# Substitutions in a minibinder against an Oscillibacter PadR family regulator

Target, a PadR family transcriptional regulator from Oscillibacter: MGNGGPMTEAMYYALLALTVPSHGYQLMSAVARASRGRVQMGPGTLYGVLNRMENEKLIEIVQDDGRRKTYAVTAAGRAALRAETQRLRAMLDDQERWKEERKCLTGPEETE

Starting binder, 63 residues: DPFLRVLLDILEILEEILEPIVERLQEHGDGGASEEVGDRLFYLLEIIQDLKEYLREILSDQQ

Predicted complex (target, then binder):
């Protein structure tokens, strides 16, 4: 987990989108695309997420030309993204193992 | 300082006006010029929020 607390779905998709360096306005649509519409952030919400991730050193500003700030994921940000992905995979795996355990407890007669 | 508190209030009002405009550009813009305007407005919002944070620090130090 990154520095400063648990990763939200918004942080996850913002980090995922920032594996390609992006500026804030462009990032609004990139997050929506990466999540296939499930995560849509307004500019104030996105700024808050960006500010938090920058303070936690998960992202950095790689260019500020007076017109746009460009952000990119750091090595720490990539590590946090991988760790969260692994956590989610473990949860999916647990659900599948529980389905098998349930068969042992209830028998195969159950219909869907 | 009452002046700095009024300035902070004005910045919050500007933010409230600009945020829906950026959202509408994102949702209904046709690329090209509207994307450029969106970039600039988002950058302006970033500046406003940085300034608000700075003013809050100053006001906190004044107690």
């Amino acid at each position: 987990m990154g520095n400063g607390g648990p990763m939200t779905e918004a942080m996850y998709y913002a980090l995922l989108a920032l594996t390609v360096p992006s500026h804030g306005y462009q990032l609004m649509s990139a997050v929506a695309r990466a999540s296939r519409g499930r995560v849509q952030m307004g500019p104030g919400t996105l700024y808050g997420v960006l500010n938090r991730m920058e303070n936690e050193k998960l992202i950095e500003i790689v260019q500020d030309d007076g017109r746009r700030k460009t952000y990119a994921v750091t090595a720490a940000g990539r590590a946090a993204l991988r760790a969260e992905t692994q956590r989610l995979r473990a949860m999916l795996d647990d659900q599948e193992r529980w389905k098998e355990e349930r068969k042992c407890l209830t028998g195969p007669e159950e219909t869907e | 300082d009452p002046f700095l508190r009024v300035l902070l209030d004005i910045l919050e009002i500007l933010e409230e006006i600009l945020e829906p405009i950026v959202e509408r550009l994102q949702e209904h813009g046709d690329g090209g010029a509207s994307e450029e305007v969106g970039d600039r407005l988002f950058y302006l919002l970033e500046i406003i929020q940085d300034l608000k944070e700075y003013l809050r620090e100053i006001l906190s130090d004044q107690q």

The target site included a largely nonpolar patch (Tyr25, Met28, Pro43, Leu46), the nearby Tyr47, and a charged stretch from Asp64 to Lys69. Two binder helices faced it.

Nothing was measured in the laboratory; every structure and outcome was computed. Each round was compared with the parent, the best design up to that point.

## Round 1: Y43D

Binder Tyr43, in helix 2, hydrogen-bonded to target Asp64 and lay against Gly66 through Lys69. With aspartate there, predicted affinity was lower, and the parent stayed. The variant could not be placed reliably. A short carboxylate probably could not replace the ring's packing and reach, despite the basic residues nearby.

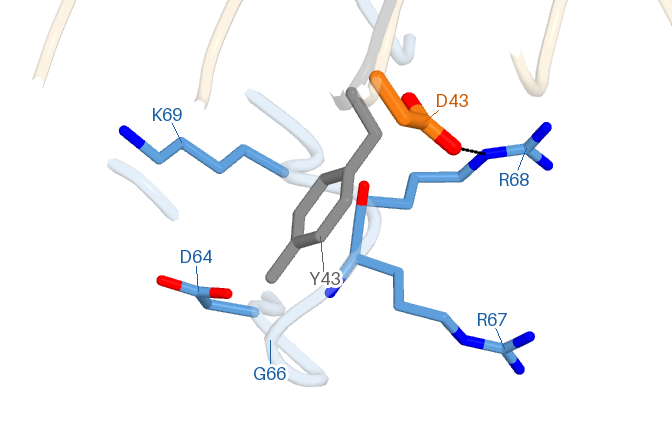
Y43D, with the old side chain gray, the new one orange, and target Asp64 and Gly66 through Lys69 blue. Here and below, any dashes link polar atoms that lie close in one sampled model; the text follows the consensus of the predictions, so the two can differ.

## Round 2: Q49H

Binder Gln49, in helix 2, rested against target Tyr47. Histidine left predicted affinity about the same and was not kept. It met the same ring, apparently to no greater advantage.

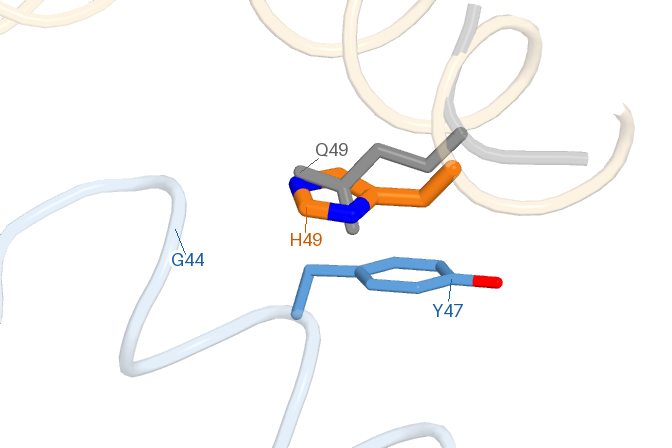
Q49H beside target Gly44 and Tyr47.

## Round 3: Q26N+E35W

Binder Gln26, in helix 1, contacted target Tyr25, Met28 and Ser29, while binder Glu35, in helix 2, touched Tyr25. Predicted affinity was essentially unchanged, and the parent stayed. Asn26 hydrogen-bonded to target Ser29, and both new residues still met Tyr25. Their separate effects were unresolved.

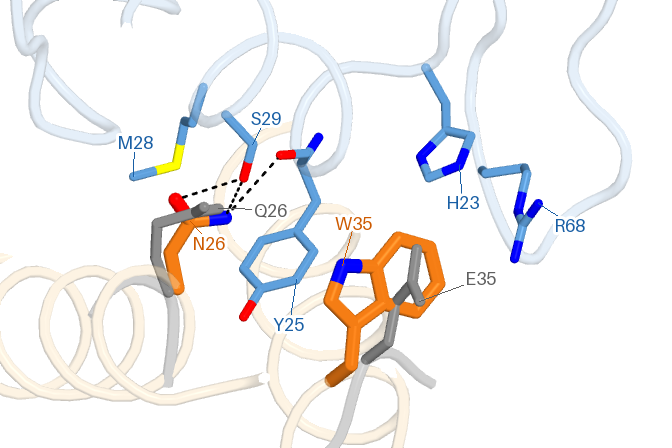
Q26N+E35W with target Tyr25, Met28 and Ser29.

## Round 4: D39G+E53L

In helix 2, binder Asp39 hydrogen-bonded to target His23 and formed a salt bridge with Arg68, while binder Glu53 only grazed target Tyr47. Predicted affinity was higher, and the variant became the parent.

Gly39 made little contact, but Leu53 settled against target Tyr47. Binder Glu36 paired with target Arg68, and binder Leu25 gained packing against target Tyr25. Covering Tyr47 with a nonpolar side chain may have helped, although neither substitution was tried alone.

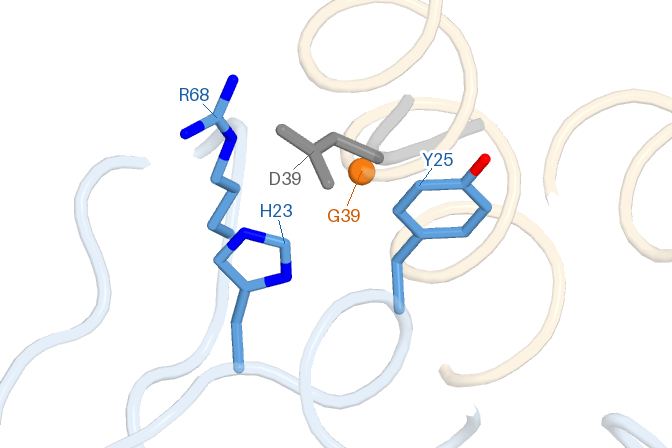
D39G with target His23, Tyr25 and Arg68.

## Round 5: E35W+F42K

Binder Glu35 touched target Tyr25 and now hydrogen-bonded to target Gln26. Binder Phe42, in helix 2, sat among target Gly24, Tyr25, Met28, Pro43 and Leu46. The pair gave much lower predicted affinity and was discarded. No reliable binding arrangement emerged. Burying lysine in a nonpolar patch was probably costly, but Trp35 could also have contributed.

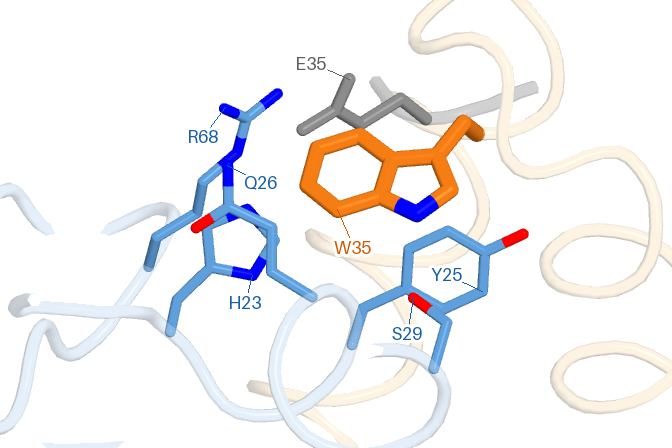
E35W laid onto the parent's pose, near target Tyr25, Gln26 and Ser29.

## Round 6: E35N

Binder Glu35, with its contacts to target Tyr25 and Gln26, was changed alone. Predicted affinity was far lower, so glutamate stayed. The binder's position became uncertain, suggesting that the shorter, neutral asparagine could not maintain those interactions.

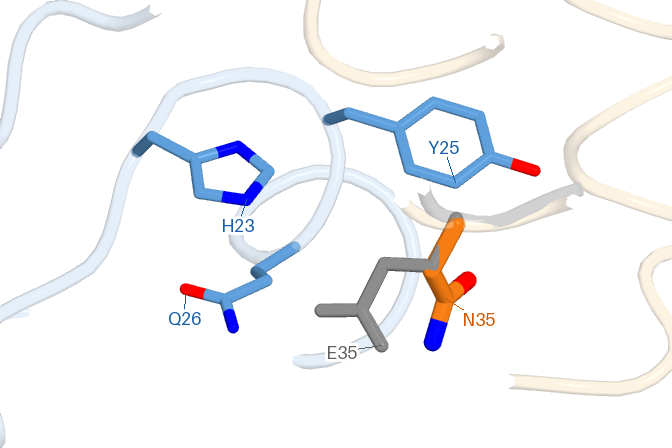
E35N laid onto the parent's pose, near target His23, Tyr25 and Gln26.

## Round 7: L45F

Binder Leu45, in helix 2, lay against target Pro43. Phenylalanine gave higher predicted affinity and was carried forward. It covered both Pro43 and Gly44 of the target. Glycine leaves its backbone accessible, which plausibly suited a broad, flat ring.

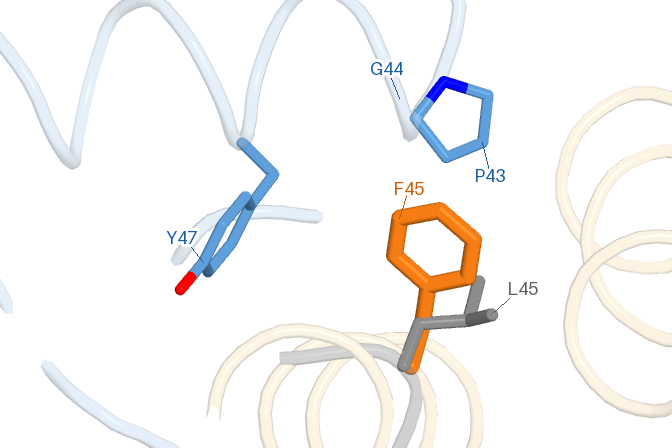
L45F with target Pro43, Gly44 and Tyr47.

## Round 8: E35W

Binder Glu35 still touched target Tyr25 and hydrogen-bonded to target Gln26. With tryptophan as the only substitution, predicted affinity was much lower, and the parent stayed. No dependable complex was modelled.

The same residue had been tolerated in round 3, alongside binder Asn26 and Asp39. Its cost therefore seemed to depend on context, perhaps because the hydrogen bond to target Gln26, absent at the start, had become important.

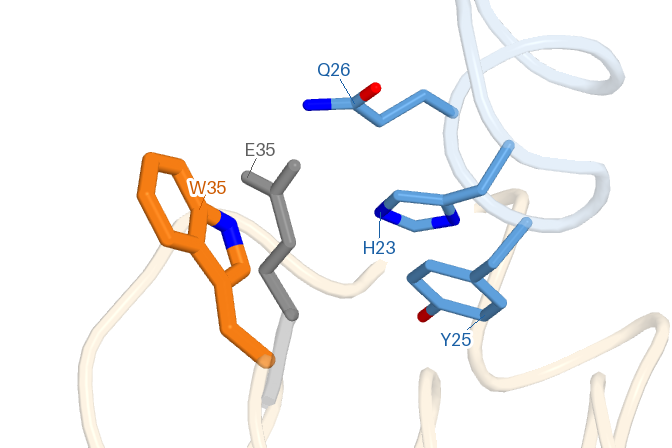
E35W laid onto the parent's pose, beside target His23, Tyr25 and Gln26.

## Round 9: Q49M

Binder Gln49, still against target Tyr47, became methionine. Predicted affinity was higher, making this the new parent. Met49 kept that contact, binder Asp50 gained a backbone hydrogen bond with Tyr47, and binder Glu36 paired with target Arg67. A flexible, nonpolar side chain probably fitted the ring better than the more polar glutamine or histidine.

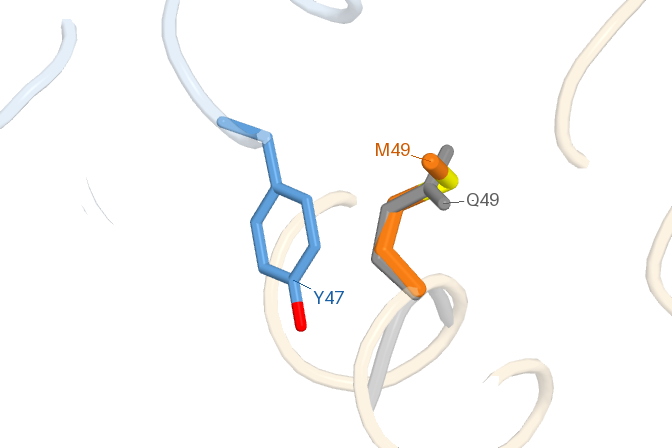
Q49M beside target Tyr47.

## Round 10: L25F+Y43L

Binder Leu25, in helix 1, met target Tyr25 through packing and a backbone hydrogen bond. Binder Tyr43 lay along the charged stretch, bonded to target Asp64. Predicted affinity was far lower, and both substitutions were dropped.

Phe25 preserved its contacts, whereas Leu43 still touched target Gly66 through Lys69 but lost Asp64. Binder Val22 also lost target Tyr25. Given round 1, removing the tyrosine was the likelier cause, though it was not isolated here.

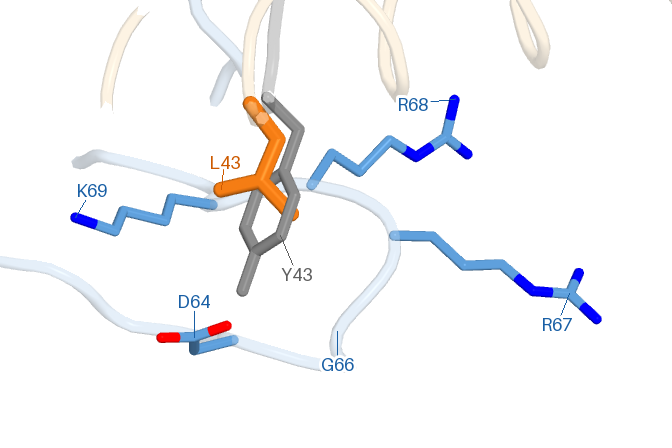
Y43L with target Asp64 and Gly66 through Lys69.

## Round 11: F42Y+F45M

Binder Phe42 occupied the nonpolar patch, and Phe45 covered target Pro43 and Gly44. The variant had much lower predicted affinity and was set aside.

Tyr42 lost target Leu46, and Met45 lost target Gly44. Hydrogen bonds from binder Glu19 and Glu35 also disappeared. A hydroxyl in nonpolar surroundings, the missing ring at position 45, or both could have been responsible.

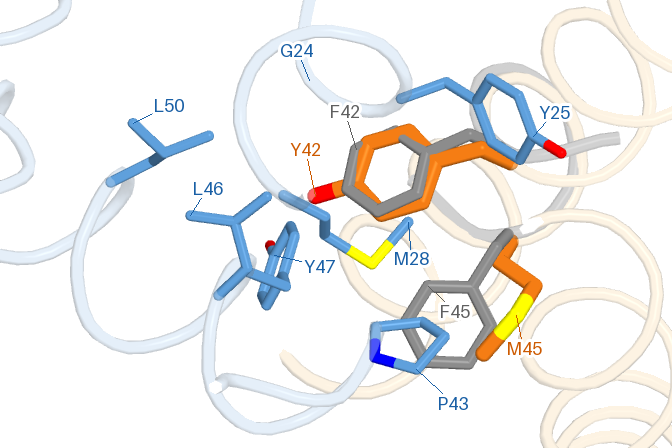
F42Y+F45M with target Tyr25, Met28, Pro43 and Leu46.

## Round 12: Q26Y

Binder Gln26 touched target Tyr25 and Met28, with a backbone hydrogen bond to the former. Predicted affinity hardly moved, and the parent stayed. Tyr26 kept those contacts and reached target Ser29, while binder Glu35 lost its bond to target Gln26. Gains and losses may have balanced.

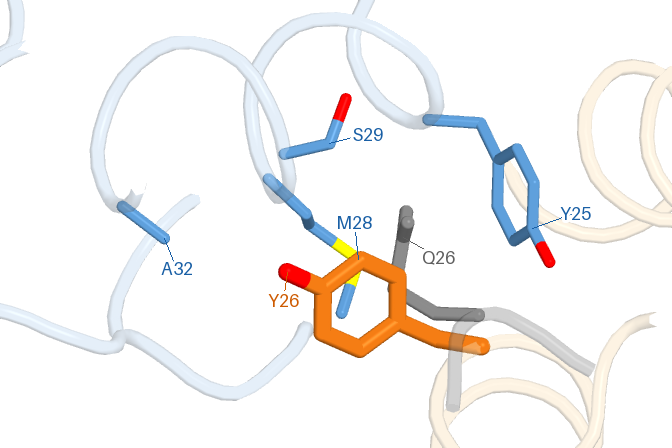
Q26Y with target Tyr25, Met28, Ser29 and Ala32.

## Round 13: E36D

Binder Glu36, in helix 2, formed a salt bridge with target Arg67. Aspartate gave similar predicted affinity and was not adopted. It engaged target Arg68 instead, through a salt bridge and a backbone hydrogen bond, suggesting that either arginine could serve.

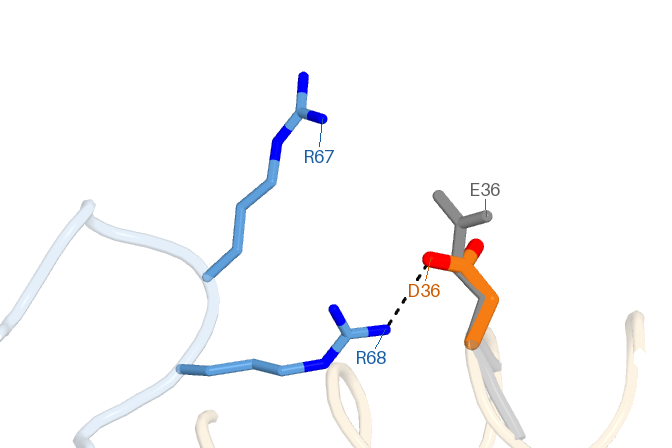
E36D with target Arg67 and Arg68.

## Round 14: R40S

Binder Arg40, in helix 2, lay against target Arg67, bringing two positive charges together. Predicted affinity stayed level with serine, so the parent was retained. Ser40 scarcely reached Arg67, and binder Phe42 gained contact with target Leu50. Any relief of repulsion was perhaps offset by lost packing.

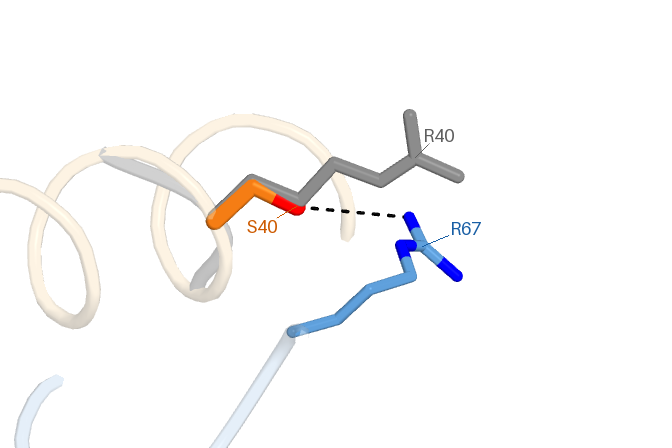
R40S beside target Arg67.

## Round 15: D9A+E19S

In helix 1, binder Asp9 had no consistent target contact, while Glu19 touched target Pro43 and hydrogen-bonded to the Gly44 backbone. Predicted affinity was about the same, and neither substitution was kept. Ala9 likewise lacked consistent contact, Ser19 only brushed Pro43, and binder Val22 reached target Met28. The lost hydrogen bond appeared dispensable.

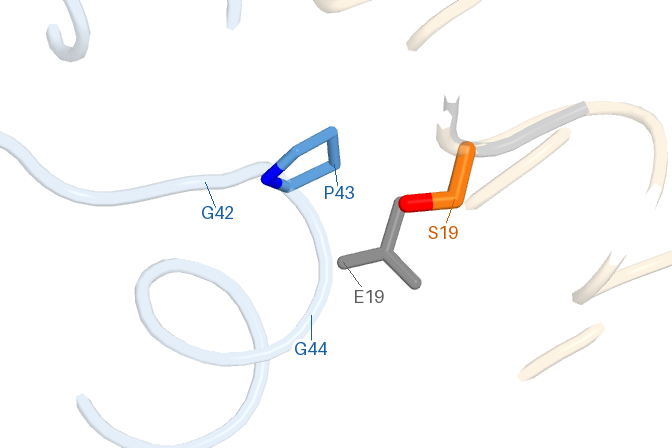
E19S with target Gly42, Pro43 and Gly44.

## Round 16: E46H

Binder Glu46, in helix 2, hydrogen-bonded to target Tyr71. Histidine made predicted affinity far lower and was rejected. It lay against target Tyr47 and Lys69 without that bond, and binder Asp50 lost its salt bridge to Lys69. The new packing apparently could not replace these polar interactions.

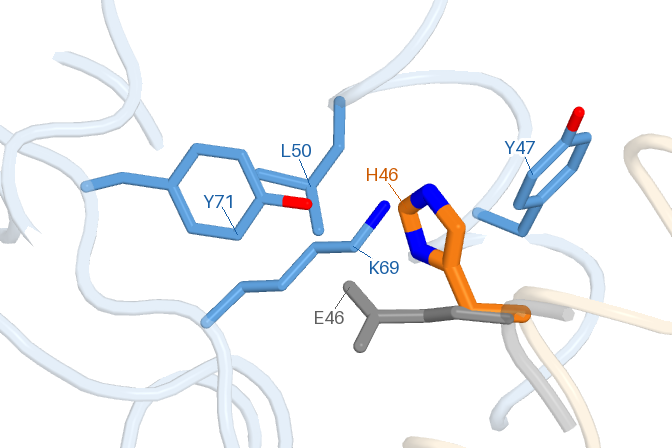
E46H with target Tyr47, Leu50, Lys69 and Tyr71.

## Round 17: E19A

Binder Glu19, which contacted target Pro43 and Gly44, was shortened to alanine. There was no clear change in predicted affinity, and the parent stayed. Ala19 made little contact, and binder Val22 again reached target Met28. As with serine, the long side chain seemed unnecessary.

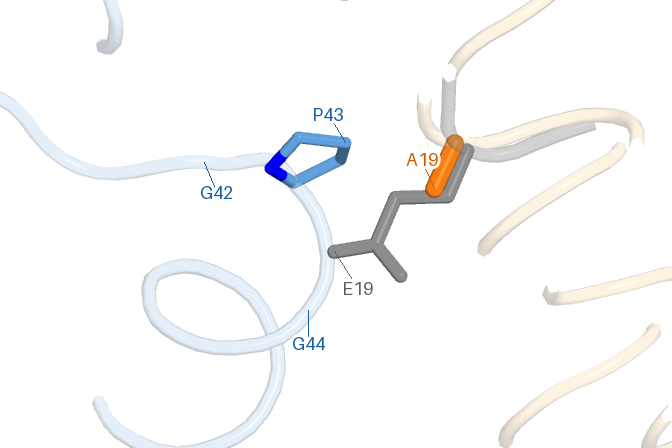
E19A with target Gly42, Pro43 and Gly44.

## Round 18: E23Q+L25W

In helix 1, binder Glu23 rested on target Pro43, and binder Leu25 on target Tyr25. Predicted affinity was comparable, and the pair was not retained. Both new residues kept the same partners, although binder Val22 lost Tyr25. Removing the charge and adding bulk apparently offered no net benefit.

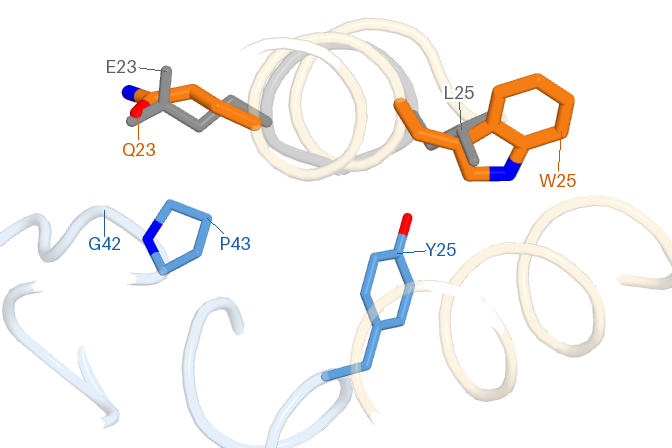
E23Q+L25W with target Tyr25, Gly42 and Pro43.

## Round 19: D1S+V22I

Binder Asp1, at the N-terminus, had no lasting target contact, while Val22, in helix 1, touched target Tyr25 and Pro43. Predicted affinity was higher, and both substitutions were kept.

Ser1 also lacked lasting contact, whereas Ile22 added target Met28. Its extra carbon probably filled the patch better, although it was not tried alone. Reaching Met28 was not a full explanation, since valine had done so in rounds 15 and 17 without a gain.

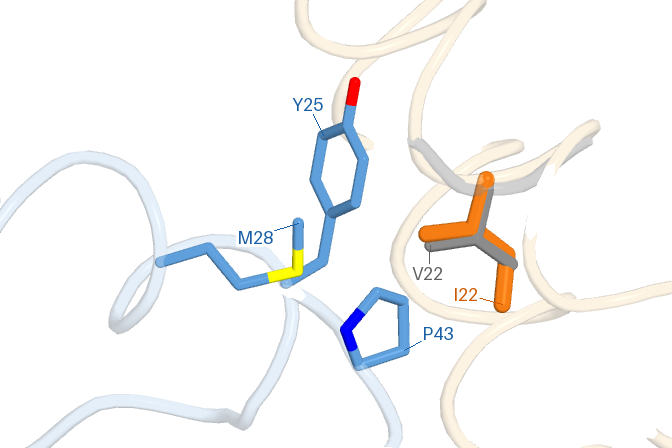
V22I with target Tyr25, Met28 and Pro43.

## Final design: D1S+V22I+D39G+L45F+Q49M+E53L

The best design overall: SPFLRVLLDILEILEEILEPIIERLQEHGDGGASEEVGGRLFYLFEIIMDLKLYLREILSDQQ

Its predicted affinity was far higher than that of the starting binder, and its interface was modelled with confidence.

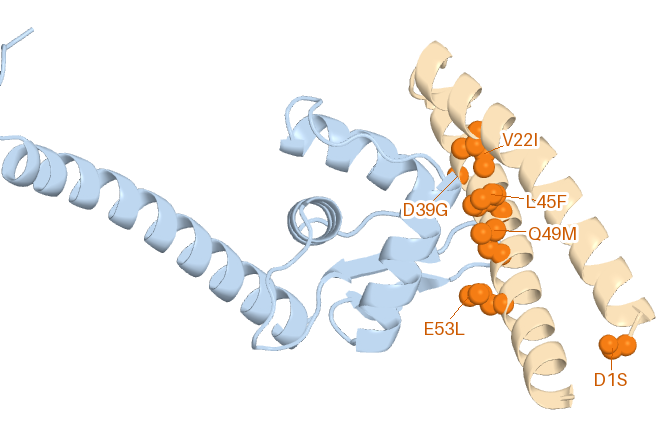
The final complex, with the target pale blue, the binder pale orange, and side chains that differ from the start as orange spheres.

## What this target wants from a binder

The predictions favored nonpolar cover for the patch around target Tyr25, Met28, Pro43 and Gly44, supplied by binder Phe42, Phe45 and Ile22. They also favored binder Met49 and Leu53 against target Tyr47. Only the gains from Phe45 and Met49 were isolated.

Specific polar partners appeared to matter as well: binder Tyr43 for target Asp64 and the adjoining loop, binder Glu46 for target Tyr71, and, in later parents, binder Glu35 for target Gln26. Binder Asp50 linked target Tyr47 and Lys69 but was never varied. Binder positions 19, 23, 26, 36 and 40 tolerated the replacements tried.

The predictions argued against aspartate at binder position 43, histidine at 46, and asparagine or tryptophan at 35 once its hydrogen bond had formed. Lysine or tyrosine at 42, leucine at 43, methionine at 45 and phenylalanine at 25 appeared only in unfavorable pairs, so their individual costs remained uncertain.